The target is a PEGA domain-containing protein from Chloroflexales, possibly just one domain of it. Its site spans a patch of β-strands and neighbouring loops, one of them rich in hydrophobic residues and glycine.

Target sequence: MESQSGQITISRNDERDIGIREVRVWIDAELVATLKYREQVTRSVAPGTHTVRVHNTLFGKQMEVDVAAGAHVHFSTANRSGCATSMIFLLGAGPIYIALERKEA

The starting design is a 66-residue minibinder with two helices joined by a loop: NRIKIIIIAYKILYLKFKYYFKAIKEVEEMGKNGEISKEEEEEIKKDIYEEMKITLISFIIIVALA

Backbone model:
């Protein structure tokens, strides 16, 4: 039967993360968490296709994923700097690029 | 060199504001499309405005110190 749910985990624990700002996380257009560095969120979802969106104030990214019954899909999100980003911080807060990657179990 | 510092700061200011306006437009589109709620849209836009203020204040300080 189709009663068994799947799970989606989004973690923010990437070594390349600059450690500042929060990352807002949506699953299927529902805000499920606002992650600080080294935090994570897990939600039970129905089997099927779901959309994971992350946003760090200036940038966002989304991915679609198909979650099988009883499966647990993991994502990693991070706020990353590029080469030019440190120069931009000289005038205060600046654009911080966001990563969203599916991790393989 | 004072003038060189001001020119670099202005270029950074221009780049940052380009990104700020693009970010506002994208968040408004997300709200219009129902991808986020109206409350979430306004919260994110408020955060962007605060960063714009910090950026302007930083620029004024750099020009004044130069």
């Amino acid at each position: 039967m189709e009663s068994q749910s799947g799970q989606i985990t989004i973690s923010r624990n990437d070594e390349r993360d600059i450690g500042i700002r929060e990352v807002r996380v949506w699953i299927d257009a529902e805000l499920v968490a606002t992650l600080k560095y080294r935090e994570q969120v897990t939600r039970s979802v129905a089997p099927g296709t779901h959309t994971v969106r992350v946003h760090n104030t200036l940038f966002g990214k989304q991915m679609e994923v198909d979650v099988a019954a009883g499966a647990h899909v993991h994502f990693s999100t991070a706020n990353r700097s590029g080469c030019a980003t440190s120069m931009i911080f000289l005038l205060g807060a600046g654009p911080i690029y966001i990563a969203l990657e599916r991790k393989e179990a | 060199n004072r003038i060189k510092i001001i020119i670099i700061a202005y270029k950074i200011l221009y780049l940052k504001f380009k990104y700020y306006f693009k970010a506002i437009k994208e968040v408004e589109e997300m709200g219009k499309n129902g991808e986020i709620s109206k409350e979430e849209e306004e919260e994110i836009k408020k955060d962007i405005y605060e960063e714009m203020k910090i950026t302007l204040i930083s620029f004024i300080i750099i020009v004044a110190l130069a």

All structures are models, and every verdict on binding is computed, not measured. Each variant is built on and compared with the reference, the best design up to that point. Replacements are always in the binder.

Glu40→Ile + Ser58→Asp is predicted to be severely damaging, and the variant cannot be placed reliably on the target. In the reference, Glu40 hydrogen-bonds to target Trp26, and Ser58 to the backbone of target Leu91. Isoleucine cannot supply the first bond and aspartate brings charge to a hydrophobic loop, so either could be responsible.

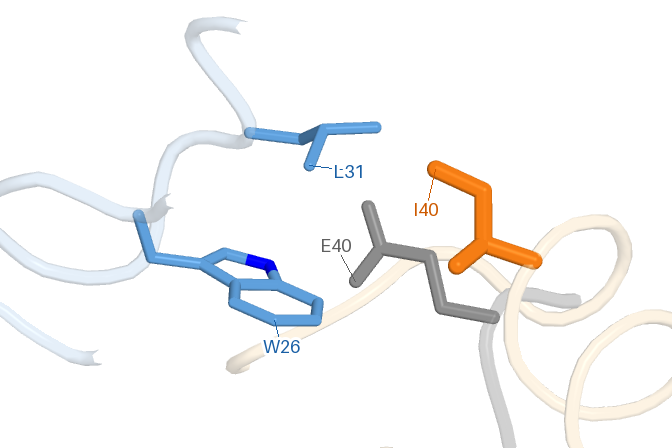
Glu40→Ile beside target Trp26 and Leu31, with the old side chain gray, the new one orange and target residues blue. Here and below, any dashes link polar atoms that lie close in one sampled model; some don't hold up in repeat predictions, and the text doesn't count them.

Lys16→Ala + Ile44→Leu gives a poorer predicted binder. Lys16 hydrogen-bonds to the backbone of target Ile88, Leu91, Gly92 and Ala93, whereas alanine only grazes Ala93. Leu44 keeps isoleucine's contacts with target Arg24 and His55 but loses Trp26 and Thr57.

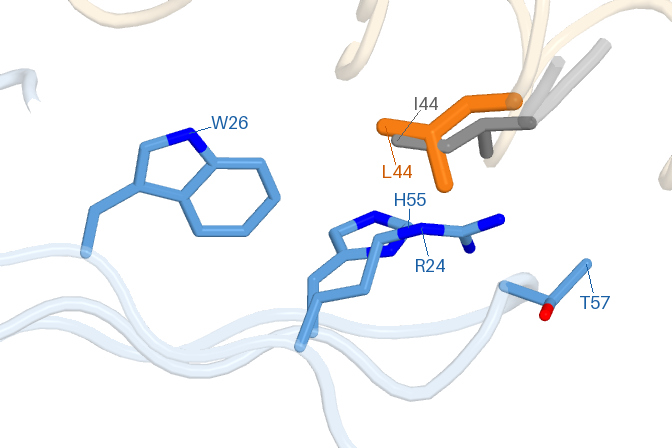
Ile44→Leu with target Arg24, Trp26, His55 and Thr57.

Ile12→Gln + Glu35→Asp is predicted to improve binding and becomes the reference. Ile12 offers only nonpolar contact with target Ile88 and Leu91. Glutamine lies against Leu90 and Leu91 and hydrogen-bonds to the Leu91 backbone, plausibly satisfying an exposed polar group in this greasy loop. Asp35 preserves the salt bridge to target Arg53.

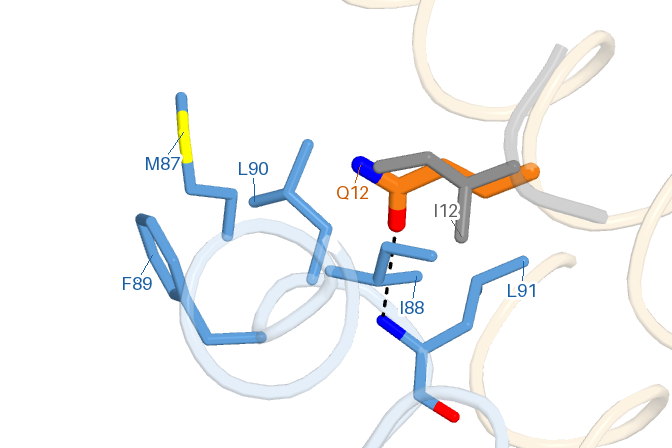
Ile12→Gln along target residues Met87 to Leu91.

With Tyr19→Ile + Glu40→Asp, the modelled interface improves, and both replacements are carried forward. Ile19 still rests on target Pro95. The shorter Asp40 keeps the hydrogen bond to target Trp26 and also touches Leu31. Elsewhere, binder Gln12 gains a backbone bond to target Phe89 and Ile44 meets target His55, suggesting a closer overall fit.

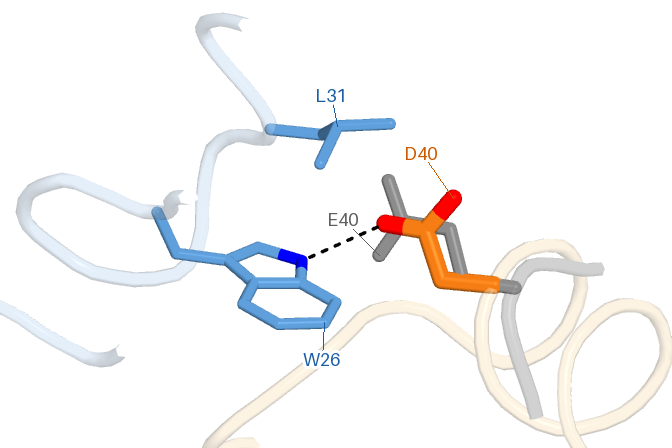
Glu40→Asp beside target Trp26 and Leu31.

Asp47→Tyr + Glu51→Ala is predicted to be strongly deleterious, leaving no dependable binding mode. The two acids on the second helix pair with target Arg24 and Arg21, respectively. Removing both charges probably costs the helix an important hold.

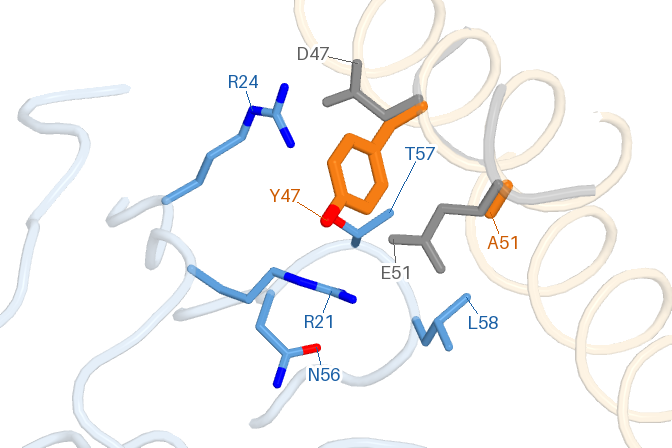
Asp47→Tyr + Glu51→Ala, overlaid on the reference pose, near target Arg21, Arg24 and Thr57.

Ala23→Lys + Glu26→Asn is predicted to impair binding. Lysine extends alanine's contact with target Leu58 to target Phe59, but brings bulk and charge to a nonpolar spot. Asn26 loses glutamate's faint touch on that leucine. Binder Gln12 also gives up backbone bonds to target Met87 and Phe89, so the first helix may shift.

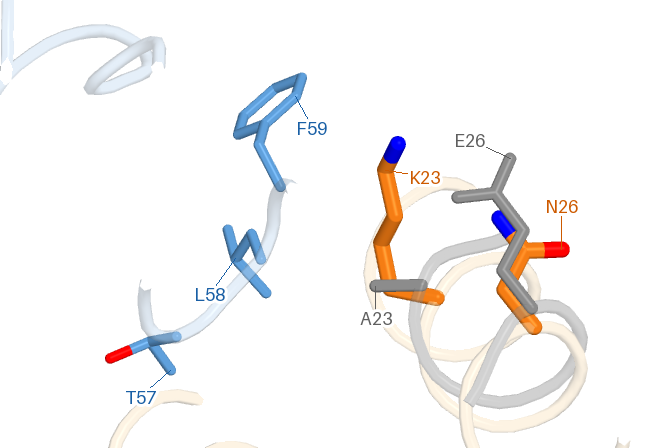
Ala23→Lys + Glu26→Asn near target Thr57, Leu58 and Phe59.

Asp40→Asn + Ile44→Pro yields a far poorer predicted binder, with no trustworthy placement. Asparagine removes the charge beside target Trp26. Proline replaces a side chain that bridges target Arg24, Trp26, His55 and Thr57, and may also kink the helix, so the asparagine cannot be judged alone.

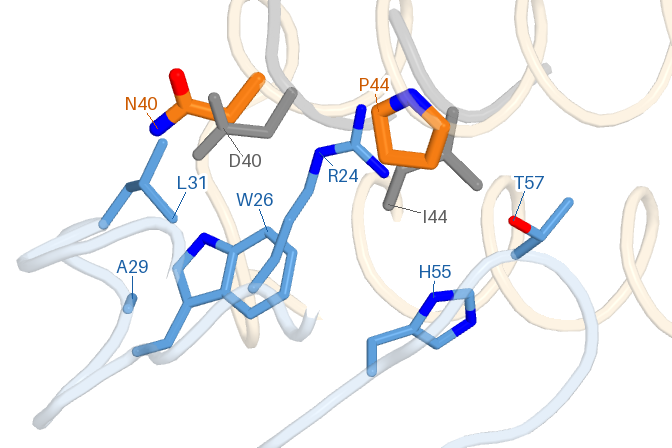
Asp40→Asn + Ile44→Pro facing target Arg24, Trp26, Leu31, His55 and Thr57.

Leu15→Ala + Lys16→Met + Ser58→Asn is predicted to be advantageous and is adopted as the reference. Position 15 only brushes target Ile88, before and after. Met16 trades lysine's backbone bonds for contact with target Gly94 while staying against Ile88. Asn58 adds a hydrogen bond to the target Leu91 backbone, which serine no longer makes in the preceding reference. Any of the three may contribute.

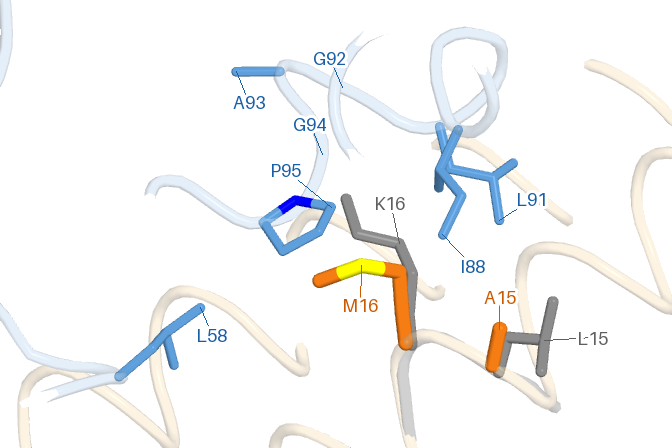
Leu15→Ala + Lys16→Met near target Ile88 and Leu91 to Pro95.

Under Asp40→Leu + Glu51→Val, the modelled interface deteriorates sharply, and no convincing complex emerges. These hydrocarbon side chains can reproduce neither the hydrogen bond to target Trp26 nor the salt bridge to target Arg21.

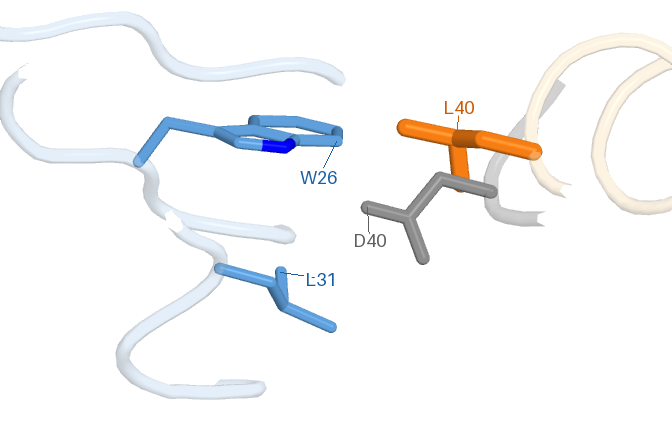
Asp40→Leu beside target Trp26 and Leu31.

Met16→Tyr + Ile36→Val + Phe59→Ser is predicted to be deleterious. Tyrosine leaves target Ile88 for Leu91 and Pro95 and bonds to the Gly94 backbone. Val36 still meets target Trp26, and the much smaller Ser59 still meets target Leu91. Binder Gln12 loses bonds to target Met87 and Phe89, perhaps because the ring at 16 rearranges the loop.

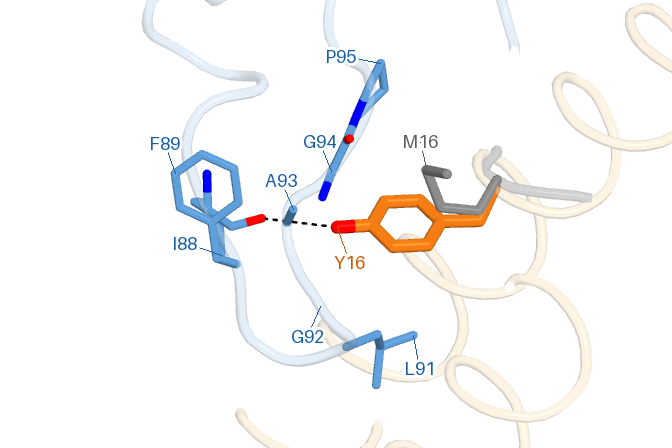
Met16→Tyr with target Ile88, Leu91, Gly94 and Pro95.

Gln12→Met + Ala23→Leu is predicted to impair binding greatly. Methionine forfeits glutamine's backbone bonds to target Met87, Phe89 and Leu90, touching only Ile88. Leu23 reaches target Phe59 as well as Leu58, yet binder Ile8, Leu13 and Met16 all lose contacts with the hydrophobic loop. Bulk at 23 may lever the helix away.

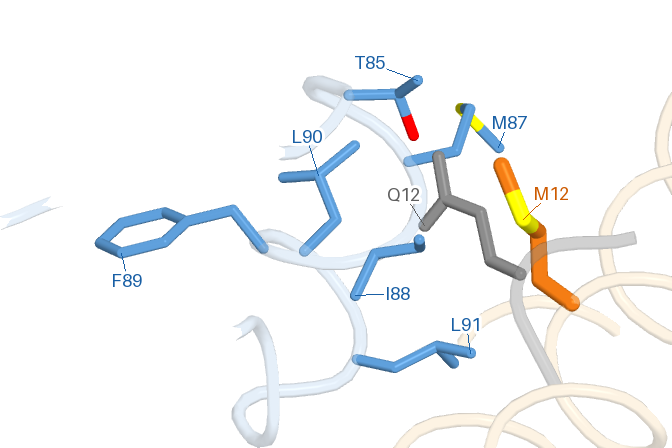
Gln12→Met along target residues Met87 to Leu91.

Ile8→Ser + Ile36→Asp makes a much poorer predicted binder. Serine keeps little of isoleucine's contact with target Leu90. Asp36 remains against target Trp26, but a carboxylate is probably a worse partner for the ring than a hydrocarbon. Nearby, binder Met30 loses target His55 and Ile44 loses target Thr57.

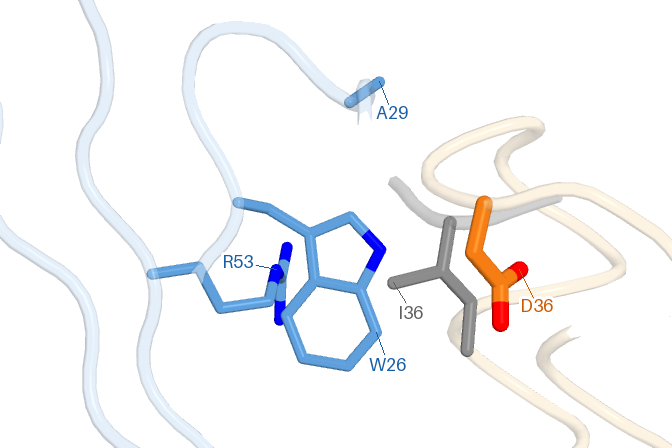
Ile36→Asp with target Trp26, Ala29 and Arg53.

Ile19→Asn + Ala23→Leu is predicted to be highly damaging, and the binder's position becomes uncertain. Asparagine puts a polar group where isoleucine covers target Pro95, while leucine again enlarges the residue facing target Leu58. Neither effect is isolated.

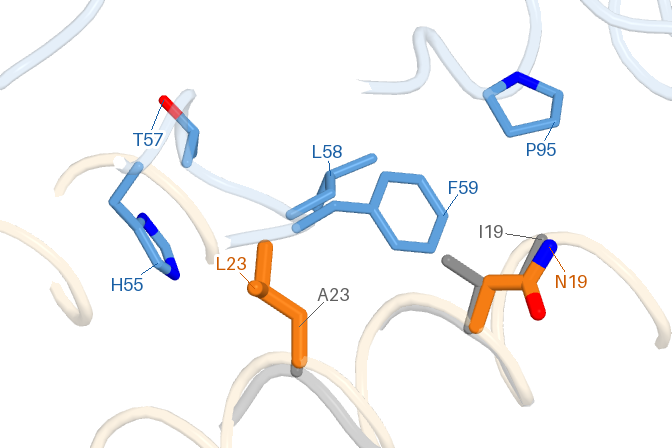
Ile19→Asn + Ala23→Leu, overlaid on the reference pose, near target Leu58, Phe59 and Pro95.

Gln12→Glu + Ala15→Phe is predicted to be neutral, so the reference stays. Glu12 bonds to the backbone of target Leu90 and Leu91 instead of Met87, Phe89 and Leu90. Phe15 reaches target Ala84, Phe89 and Pro95, well beyond alanine's range, but the added contact brings no net predicted gain.

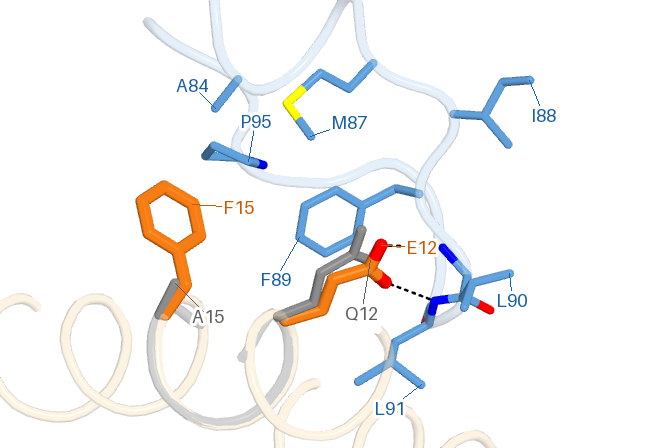
Gln12→Glu + Ala15→Phe with target Ala84, Met87 to Leu91, and Pro95.

The modelled interface deteriorates markedly with Asp40→Met + Glu43→Trp. Methionine touches target Trp26 but loses the hydrogen bond and the Leu31 contact. Glu43 only skims target Arg24 and tryptophan finds no stable partner, while binder Ile44 also parts from that arginine.

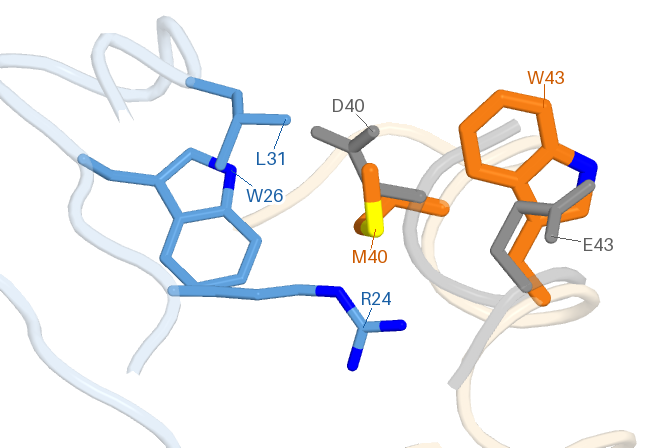
Asp40→Met + Glu43→Trp near target Arg24, Trp26 and Leu31.

Asp40→Met + Phe59→Val is predicted to be very deleterious. Met40 lies against target Arg24 and Trp26, again without a hydrogen bond. Val59 gives up phenylalanine's contact with target Leu91, and binder Asn58 loses its backbone bond there. A new salt bridge from binder Glu43 to target Arg24 apparently cannot compensate.

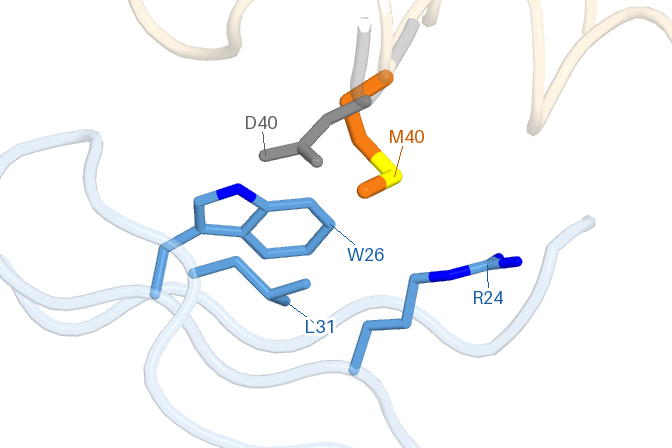
Asp40→Met near target Arg24, Trp26 and Leu31.

Tyr20→Trp + Ile36→Val + Phe59→Tyr is predicted to be tolerated, without displacing the reference. Valine preserves the nonpolar contact with target Trp26. Trp20 and Tyr59 sit more loosely against target Leu58 and Leu91, respectively, which new contacts from binder Met16 to target Met87 and Ala93 may offset.

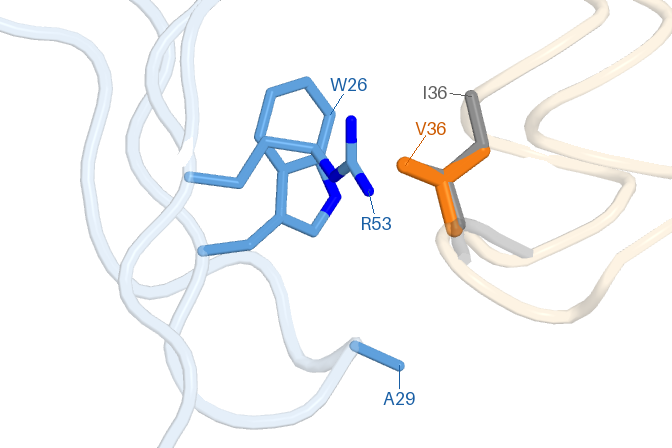
Ile36→Val with target Trp26, Ala29 and Arg53.

Gln12→Phe + Asp47→Glu leaves predicted binding about unchanged and is not kept. Phenylalanine rests on target Met87 and Leu90 without glutamine's backbone bonds, so those bonds appear replaceable. Glu47 retains the salt bridge to target Arg24 and adds a hydrogen bond to Thr57.

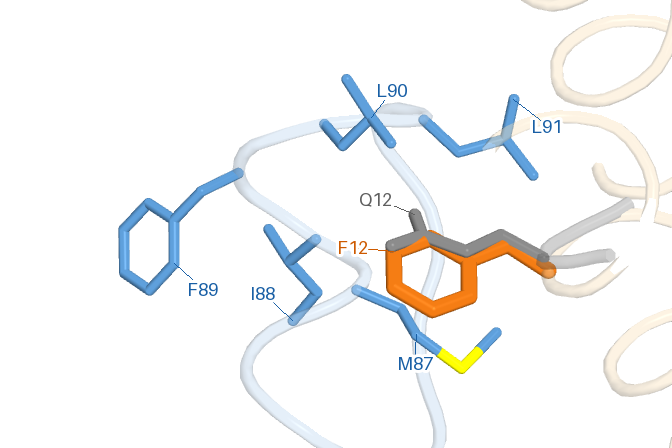
Gln12→Phe along target residues Met87 to Leu91.

The best design overall is a far better predicted binder than the start, with a confidently modelled interface. It carries Ile12→Gln + Leu15→Ala + Lys16→Met + Tyr19→Ile + Glu35→Asp + Glu40→Asp + Ser58→Asn.

Final sequence: NRIKIIIIAYKQLYAMFKIYFKAIKEVEEMGKNGDISKEDEEEIKKDIYEEMKITLINFIIIVALA

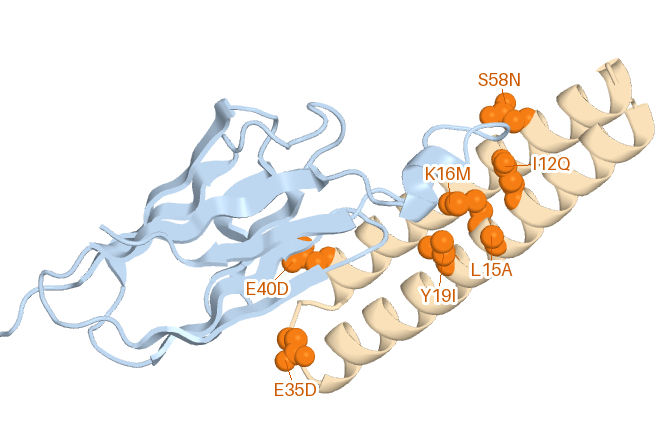
The final complex, with the target pale blue, the binder pale orange and side chains that differ from the start as orange spheres.

Because replacements always come in groups, preferences at single positions are inferences. Around the target's strands, the predictions favor acids at binder positions 35, 47 and 51, facing Arg53, Arg24 and Arg21. They also favor an acid at 40 to hydrogen-bond with target Trp26, flanked by isoleucine or valine at 36 and isoleucine at 44. Every variant lacking the acid at 40 or 51 is a much poorer predicted binder.

Along the target loop from Met87 to Pro95, the predictions favor nonpolar cover from binder Ile8, Met16, Ile19 and an aromatic residue at 59, together with amides at 12 and 58 that reach the backbone. Glutamate and phenylalanine also appear acceptable at 12. The models argue against enlarging binder Ala23 opposite target Leu58, putting proline at 44, placing aspartate at 36 or 58, and exchanging the interface acids for nonpolar side chains.